# Reading a minibinder's interface with L-rhamnose mutarotase

The target is a bacterial L-rhamnose mutarotase, an enzyme that interconverts the two anomers of rhamnose. Its binding site here is a patch of helices and loops mixing alanines and prolines with polar and charged residues.

Target sequence: MPAPRTPRRVASVIRLRPEHAERYRELHRAVPGPVLDALSRAHVTNYSIFLRDHTLFAYFEYTGDDYEADMAAIAADPETQQWWTLTDPCQQPLDSAQPGERWVTGAELFPLY

Starting binder, 77 residues: GPDLEAMTNKELLEYAGIMREQMVASTLESEALAASGEDTEESAEERAAYRRYLRREIIKAKAIIVRNRERRRAASQ

Structure prediction before any mutation:
């Protein structure tokens, strides 16, 4: 078995369209089990989404050994793709988002373990 | 569509992102036309079919990325 890995911490930001804010909240009251399973298979833990005004903040920890492959596997999952057809129209990427990016990742400035 | 097998992982990520933004734009257009009553059943179905095509392209691109990473990892063992 591979040795335990130090968690990678990922924090990111996206805007919430005001006209879809109630819908977005409602959607997250019952995230589909297959979507949660895809996250678990990709070694995502301690996943939280916070809302302040119209800014969404996501935080999760990643304990796998190939981050790019695991993130791509989540994105390739058909149940996750279907879920994103519901949540994506609610969100507006920041102007600073790079091509292919929706949630903009923040730099970790100060970790306290 | 384009030959995804010829793309690098960076190009595949950009491609998938563009397809995903086009899906969002298409969804918002359908919502606006439905709200105005200016849509037809035929045009709405054409946009829905286009969104299904875009979704398949995204899944395909991401699957290639995963496969490429697995091959690189295996080759380094």
């Amino acid at each position: 078995m591979p040795a335990p890995r130090t968690p990678r911490r990922v924090a990111s930001v996206i805007r919430l369209r005001p006209e879809h804010a109630e819908r977005y909240r409602e959607l997250h009251r019952a995230v589909p089990g297959p979507v949660l399973d895809a996250l678990s298979r990709a070694h995502v833990t301690n996943y939280s989404i916070f809302l302040r005004d119209h800014t969404l903040f996501a935080y999760f920890e990643y304990t796998g050994d190939d981050y790019e492959a695991d993130m791509a596997a989540i994105a390739a999952d058909p149940e996750t793709q279907q879920w994103w057809t519901l949540t994506d129209p609610c969100q507006q990427p920041l102007d600073s988002a790079q091509p292919g990016e929706r949630w903009v990742t923040g730099a970790e400035l100060f970790p306290l373990y | 569509g384009p030959d995804l097998e010829a793309m690098t992982n960076k190009e595949l990520l950009e491609y998938a992102g563009i397809m995903r933004e086009q899906m969002v734009a298409s969804t918002l257009e359908s919502e606006a036309l439905a709200a105005s009553g200016e849509d037809t059943e035929e045009s709405a179905e054409e946009r829905a079919a286009y969104r299904r095509y875009l979704r398949r392209e995204i899944i395909k691109a991401k699957a290639i990325i995963v496969r490429n990473r697995e091959r690189r990892r295996a080759a380094s063992q």

Two binder helices face this site. Structures and binding changes all come from computational prediction, with nothing measured at the bench. Each variant adds binder mutations to the current lead, the best design so far, and is compared with it.

## p.Glu21Lys/p.Leu28Gln

Problem: Glu21 forms a salt bridge with target Arg102, while Leu28 grazes target Arg17, His20 and Pro89. Is this variant predicted to bind more strongly or more weakly?

Solution: More weakly, and it finds no reliable pose. Lysine may repel Arg102, though the glutamine could also contribute.

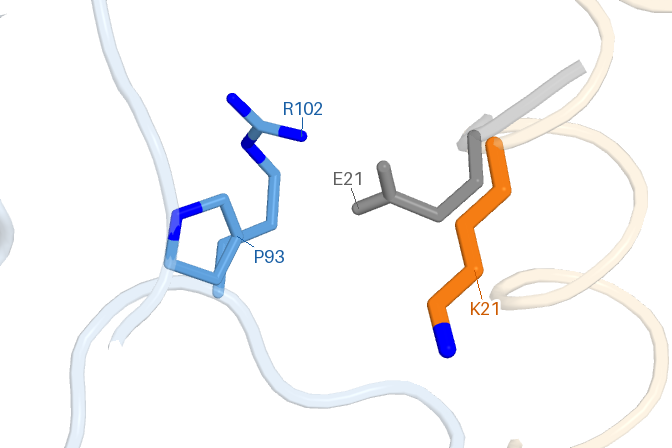
p.Glu21Lys overlaid on the earlier pose near Pro93 and Arg102, with the old side chain gray, the new one orange and target residues blue. The close-ups each come from a single predicted structure, whose polar contacts are dashed; only those that persist from model to model count as bonds in the text.

## p.Lys62Leu

Problem: Lys62, on helix 2, rests against target Ala75 and Ala76. Does leucine improve or worsen predicted binding?

Solution: It improves it greatly, and this becomes the current lead. Leu62 keeps both contacts and adds target Ala72. These small nonpolar residues probably suit a hydrophobic partner better than a charged one.

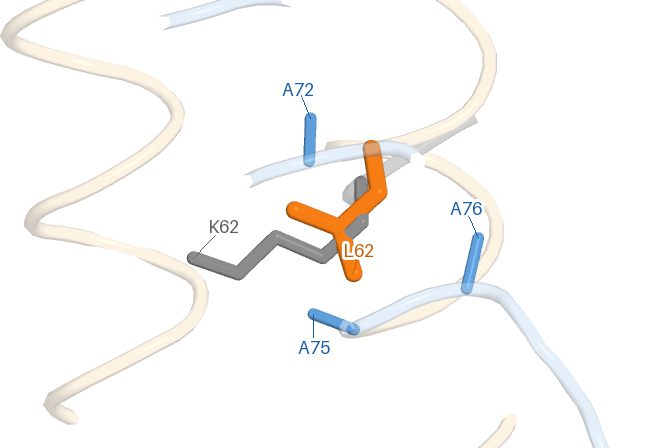
p.Lys62Leu beside target Ala72, Ala75 and Ala76.

## p.Ile65Ala/p.Arg73His

Problem: Ile65 lies against target Ala69 and Ala72, and Arg73 pairs with target Asp65. What happens to predicted binding?

Solution: It weakens. Both replacements only skim the target, so lost packing, the lost salt bridge or both may be responsible.

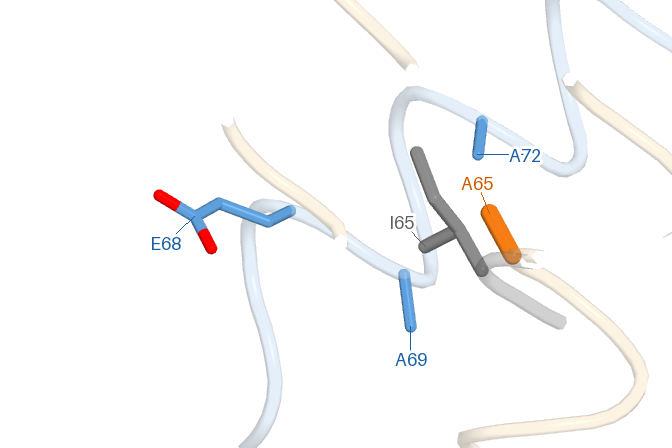
p.Ile65Ala near target Glu68, Ala69 and Ala72.

## p.Arg69Lys

Problem: Arg69 touches target Asp66 and Ala69 and forms a salt bridge with Asp70. What is lysine's predicted effect?

Solution: Neutral, so the current lead stands. Lys69 retains the Ala69 contact and the salt bridge, suggesting that either positive side chain serves.

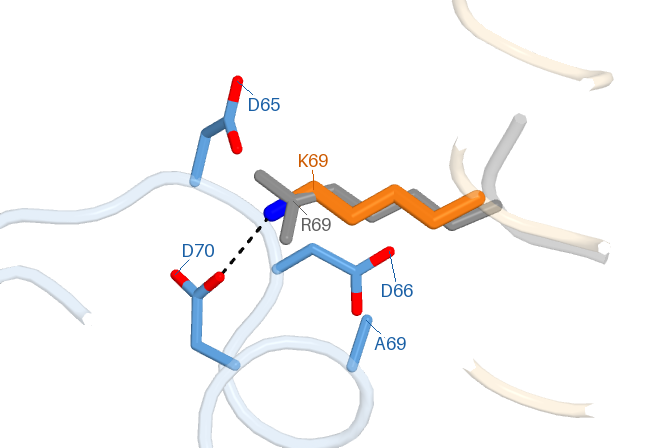
p.Arg69Lys among target Asp65, Asp66, Ala69 and Asp70.

## p.Leu13Ser/p.Arg20Tyr/p.Val24Lys

Problem: Leu13 touches target Glu68. Arg20 lies against target Trp84 and Arg102 and pairs with Asp88, which Val24 also touches. Do these mutations impair predicted binding?

Solution: Yes, severely, leaving no dependable pose. Losing the Asp88 salt bridge is a plausible cause, but the three mutations cannot be separated.

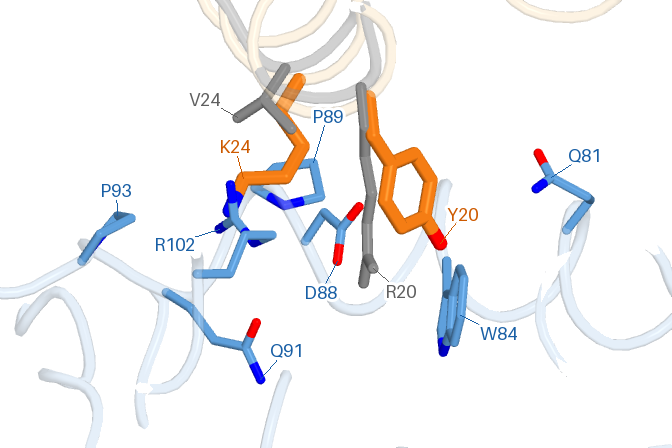
p.Arg20Tyr/p.Val24Lys overlaid on the earlier pose near target Trp84, Asp88 and Arg102.

## p.Arg73Glu

Problem: Arg73 forms a salt bridge with target Asp65. Does reversing its charge favour or disfavour predicted binding?

Solution: It does neither, and is not kept. Glu73 has no lasting target contact, so the bridge seems dispensable. This hints that shrinking Ile65 was the costlier half of p.Ile65Ala/p.Arg73His.

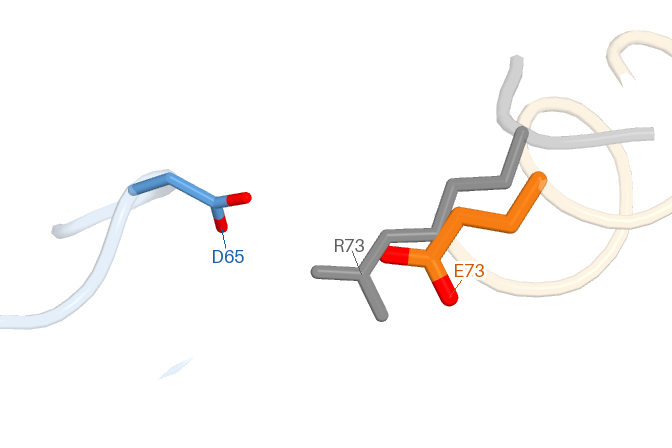
p.Arg73Glu near target Asp65.

## p.Glu31Val

Problem: Glu31 hydrogen-bonds to target His20. Should the valine variant be a stronger or weaker binder in the model?

Solution: A weaker one. Val31 makes no stable contact, and binder Thr27 loses target Pro89. The hydrogen bond, which valine's side chain cannot make, may secure this end of helix 1.

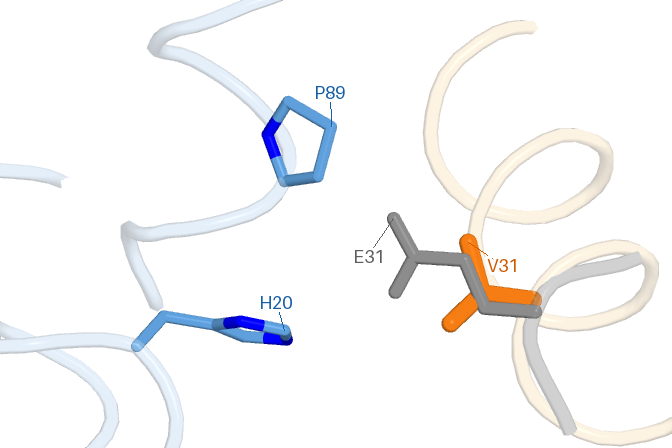
p.Glu31Val near target His20 and Pro89.

## p.Val24Ser/p.Ile59Lys

Problem: Val24 sits against target Asp88, and Ile59 brushes target Ala76 and Gln81. Is predicted binding improved or worsened?

Solution: Worsened, by a wide margin. Ser24 hydrogen-bonds to the Asp88 backbone, while Lys59 finds no steady partner. The new bond apparently cannot make up for replacing two hydrophobic side chains.

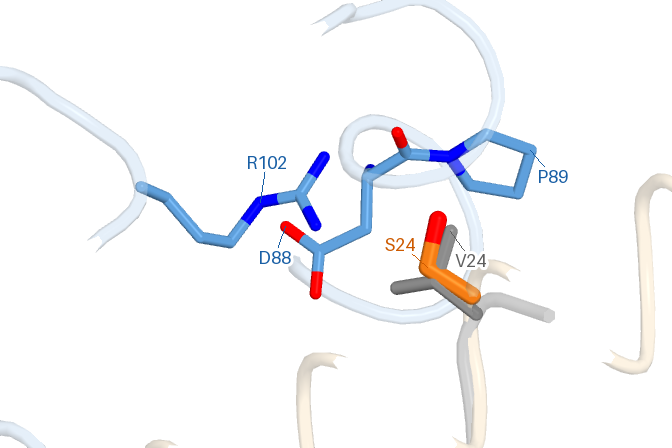
p.Val24Ser near target Asp88, Pro89 and Arg102.

## p.Arg20Gln/p.Glu21Asn/p.Glu31Arg

Problem: Arg20, Glu21 and Glu31 pair with target Asp88, Arg102 and His20, respectively. How does predicted binding respond to replacing all three?

Solution: It falls sharply, and no convincing pose emerges. Removing the partners for two salt bridges and a hydrogen bond together probably unseats helix 1.

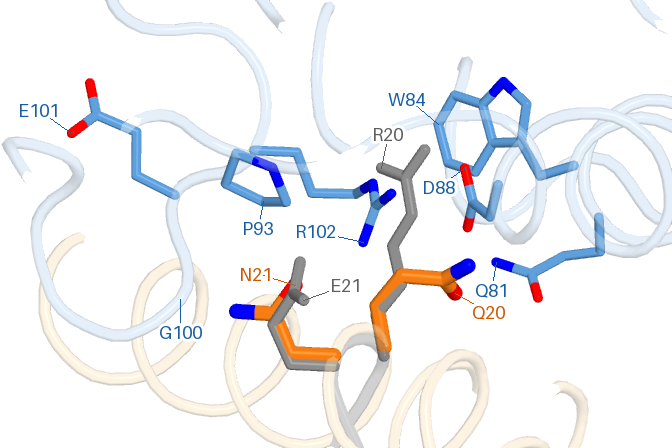
p.Arg20Gln/p.Glu21Asn overlaid on the earlier pose near target Trp84, Asp88 and Arg102.

## p.Leu13Val/p.Thr27Ile

Problem: Leu13 touches target Glu68, and Thr27 touches target Pro89. What is the predicted effect on binding?

Solution: Positive, and both mutations enter the current lead. Val13 loses contact, while Ile27 spans target Thr85 and Pro89, and binder Met23 now meets Thr85. Broader nonpolar packing is the likely benefit, although neither mutation is tried alone.

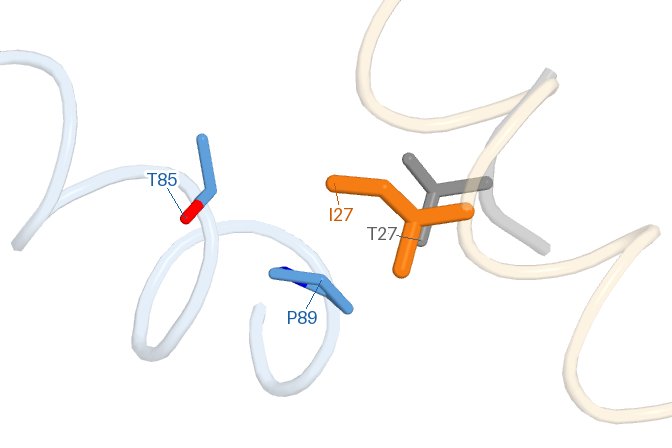
p.Thr27Ile beside target Thr85 and Pro89.

## p.Glu46Arg/p.Leu62Tyr/p.Arg69Lys

Problem: Glu46 has no regular target contact, Leu62 covers target Ala72, Ala75 and Ala76, and Arg69 pairs with target Asp70. Is predicted binding impaired?

Solution: No, it improves, and all three are carried forward. Arg46 still has no partner, Tyr62 covers the same alanines, and Lys69 pairs with target Asp66. Binder Glu21 trades target Arg102 for a hydrogen bond to the Gly100 backbone. A flat ring may suit the alanine patch, but no single mutation can claim the gain.

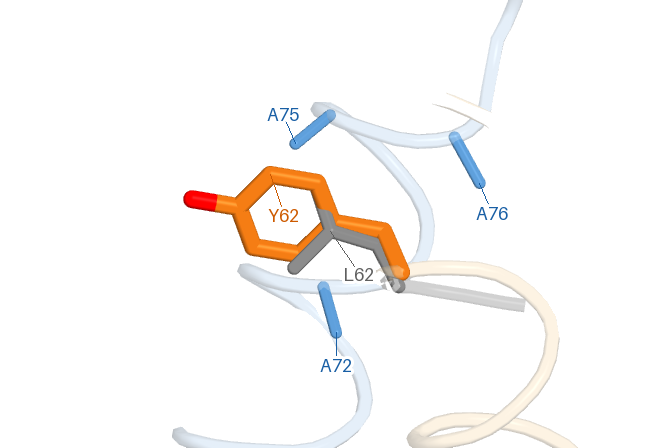
p.Leu62Tyr beside target Ala72, Ala75 and Ala76.

## p.Ile59Met

Problem: Ile59 now nestles against target Pro78 and Gln81. Does methionine favour or disfavour binding in the prediction?

Solution: It disfavours it. Met59 keeps both contacts and adds target Ala76, but binder Glu21 returns from target Gly100 to Arg102, and binder Met23 leaves Thr85. Isoleucine's stiffer, branched shape may seat the binder better.

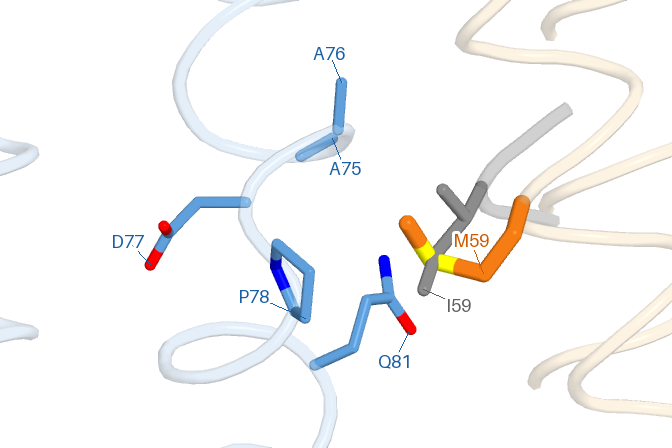
p.Ile59Met near target Ala76, Pro78 and Gln81.

## p.Leu28Ile/p.Ile59Val

Problem: Leu28 rests on target Pro89, and Ile59 on target Pro78 and Gln81. Is this variant expected to bind more strongly or more weakly?

Solution: More weakly. Both new side chains make only glancing contact, and binder Glu31 loses its bond to target His20. Even conservative changes seem to cost reach here, though their separate effects are unknown.

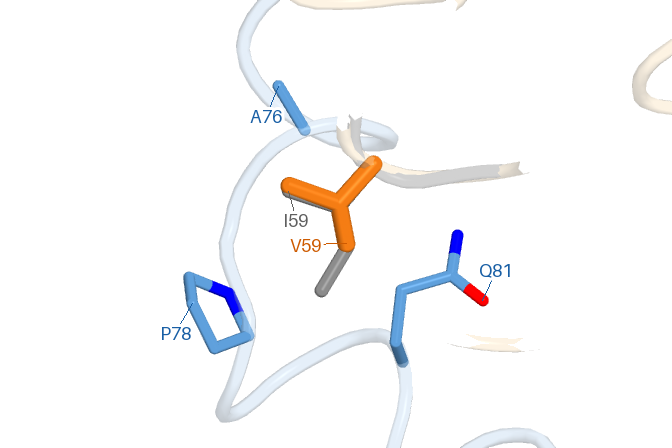
p.Ile59Val near target Ala76, Pro78 and Gln81.

## p.Ile65Trp

Problem: Ile65 sits against target Ala72. Does tryptophan improve or worsen modelled binding?

Solution: It worsens it greatly. Trp65 reaches target Glu68, Ala69 and Ala72, but binder Arg55 and Glu21 lose hydrogen bonds to target Gln82 and Gly100, respectively. The bulky ring may disturb the fit beyond its own position.

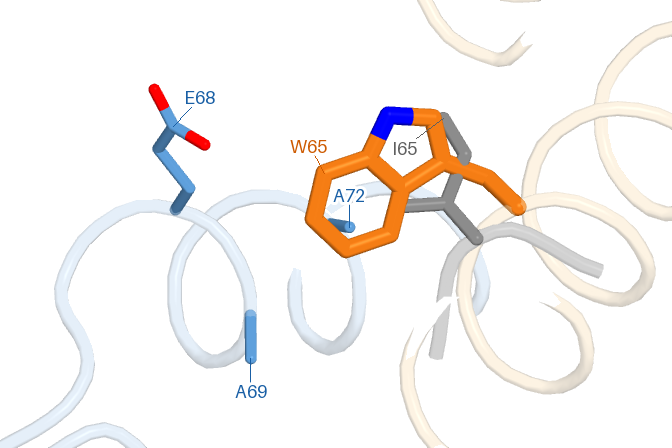
p.Ile65Trp beside target Glu68, Ala69 and Ala72.

## p.Ala63Glu

Problem: Ala63 only grazes target Ala76. What happens to predicted binding with glutamate here?

Solution: It is roughly unchanged, and the current lead stays. Glu63 is just as peripheral, so its charge probably remains in water.

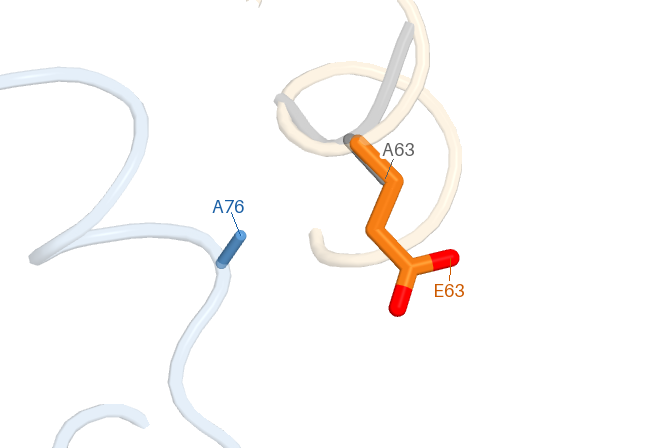
p.Ala63Glu near target Ala76.

## p.Arg55Lys

Problem: Arg55 hydrogen-bonds to target Gln82 and the Pro78 backbone. What is lysine's effect on predicted binding?

Solution: Neutral, and it is not adopted. Lys55 keeps the Gln82 bond and leans on target Gln81, suggesting that the backbone bond is optional.

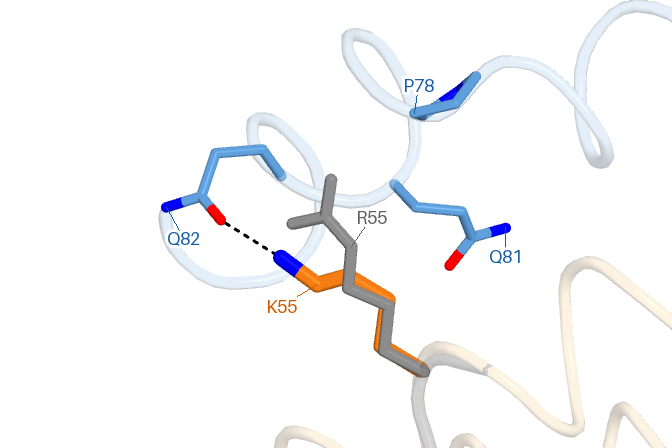
p.Arg55Lys near target Pro78, Gln81 and Gln82.

## p.Glu31Arg

Problem: Glu31 hydrogen-bonds to target His20. Does arginine, introduced alone, impair predicted binding?

Solution: Yes, severely. The binder shifts, and Arg31 bonds to target Gln82 and Thr85 instead. As with valine, the link to His20 disappears, supporting the idea that it helps position helix 1.

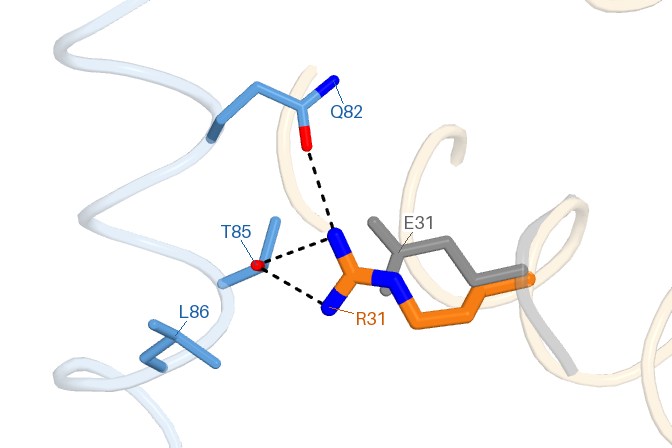
p.Glu31Arg near target Gln82, Thr85 and Leu86, with the old binder overlaid on the new pose.

## The resulting design

The best design carries p.Leu13Val/p.Thr27Ile/p.Glu46Arg/p.Lys62Tyr/p.Arg69Lys. Its interface is modelled with confidence, and it is predicted to bind far better than the starting binder.

Final sequence: GPDLEAMTNKELVEYAGIMREQMVASILESEALAASGEDTEESAERRAAYRRYLRREIIKAYAIIVRNKERRRAASQ

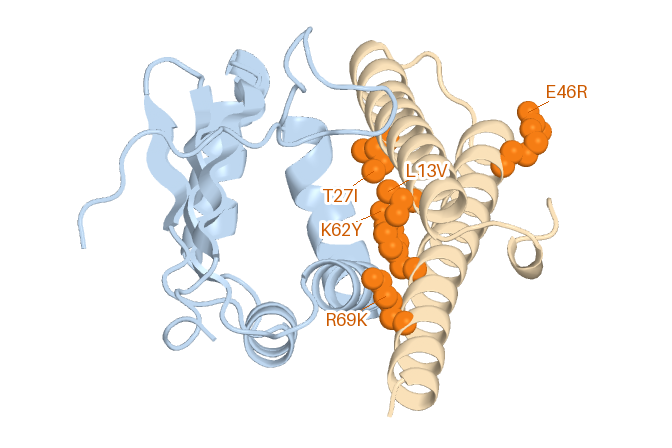
The final complex, with the target pale blue, the binder pale orange and side chains that differ from the start as orange spheres.

## What this target wants

On binder helix 2, the predictions favour leucine or tyrosine over lysine at position 62, covering the target's Ala72, Ala75 and Ala76. Isoleucine fits best among the residues tried at 59, against target Pro78 and Gln81, and at 65, against Ala72.

On helix 1, they favour Glu31 bonded to target His20. Evidence from combined mutations also supports hydrophobic Val24, Ile27 and Leu28 along target Thr85, Asp88 and Pro89, with Arg20 paired to Asp88 and Glu21 facing the Gly100–Arg102 loop.

Binder positions 55 and 69 accept arginine or lysine, while 63 and 73 tolerate glutamate. The predictions argue against tryptophan at 65, methionine at 59, valine or arginine at 31, and removing several polar partners from helix 1 at once. Extra contacts alone are a poor guide when they come with losses elsewhere in the interface.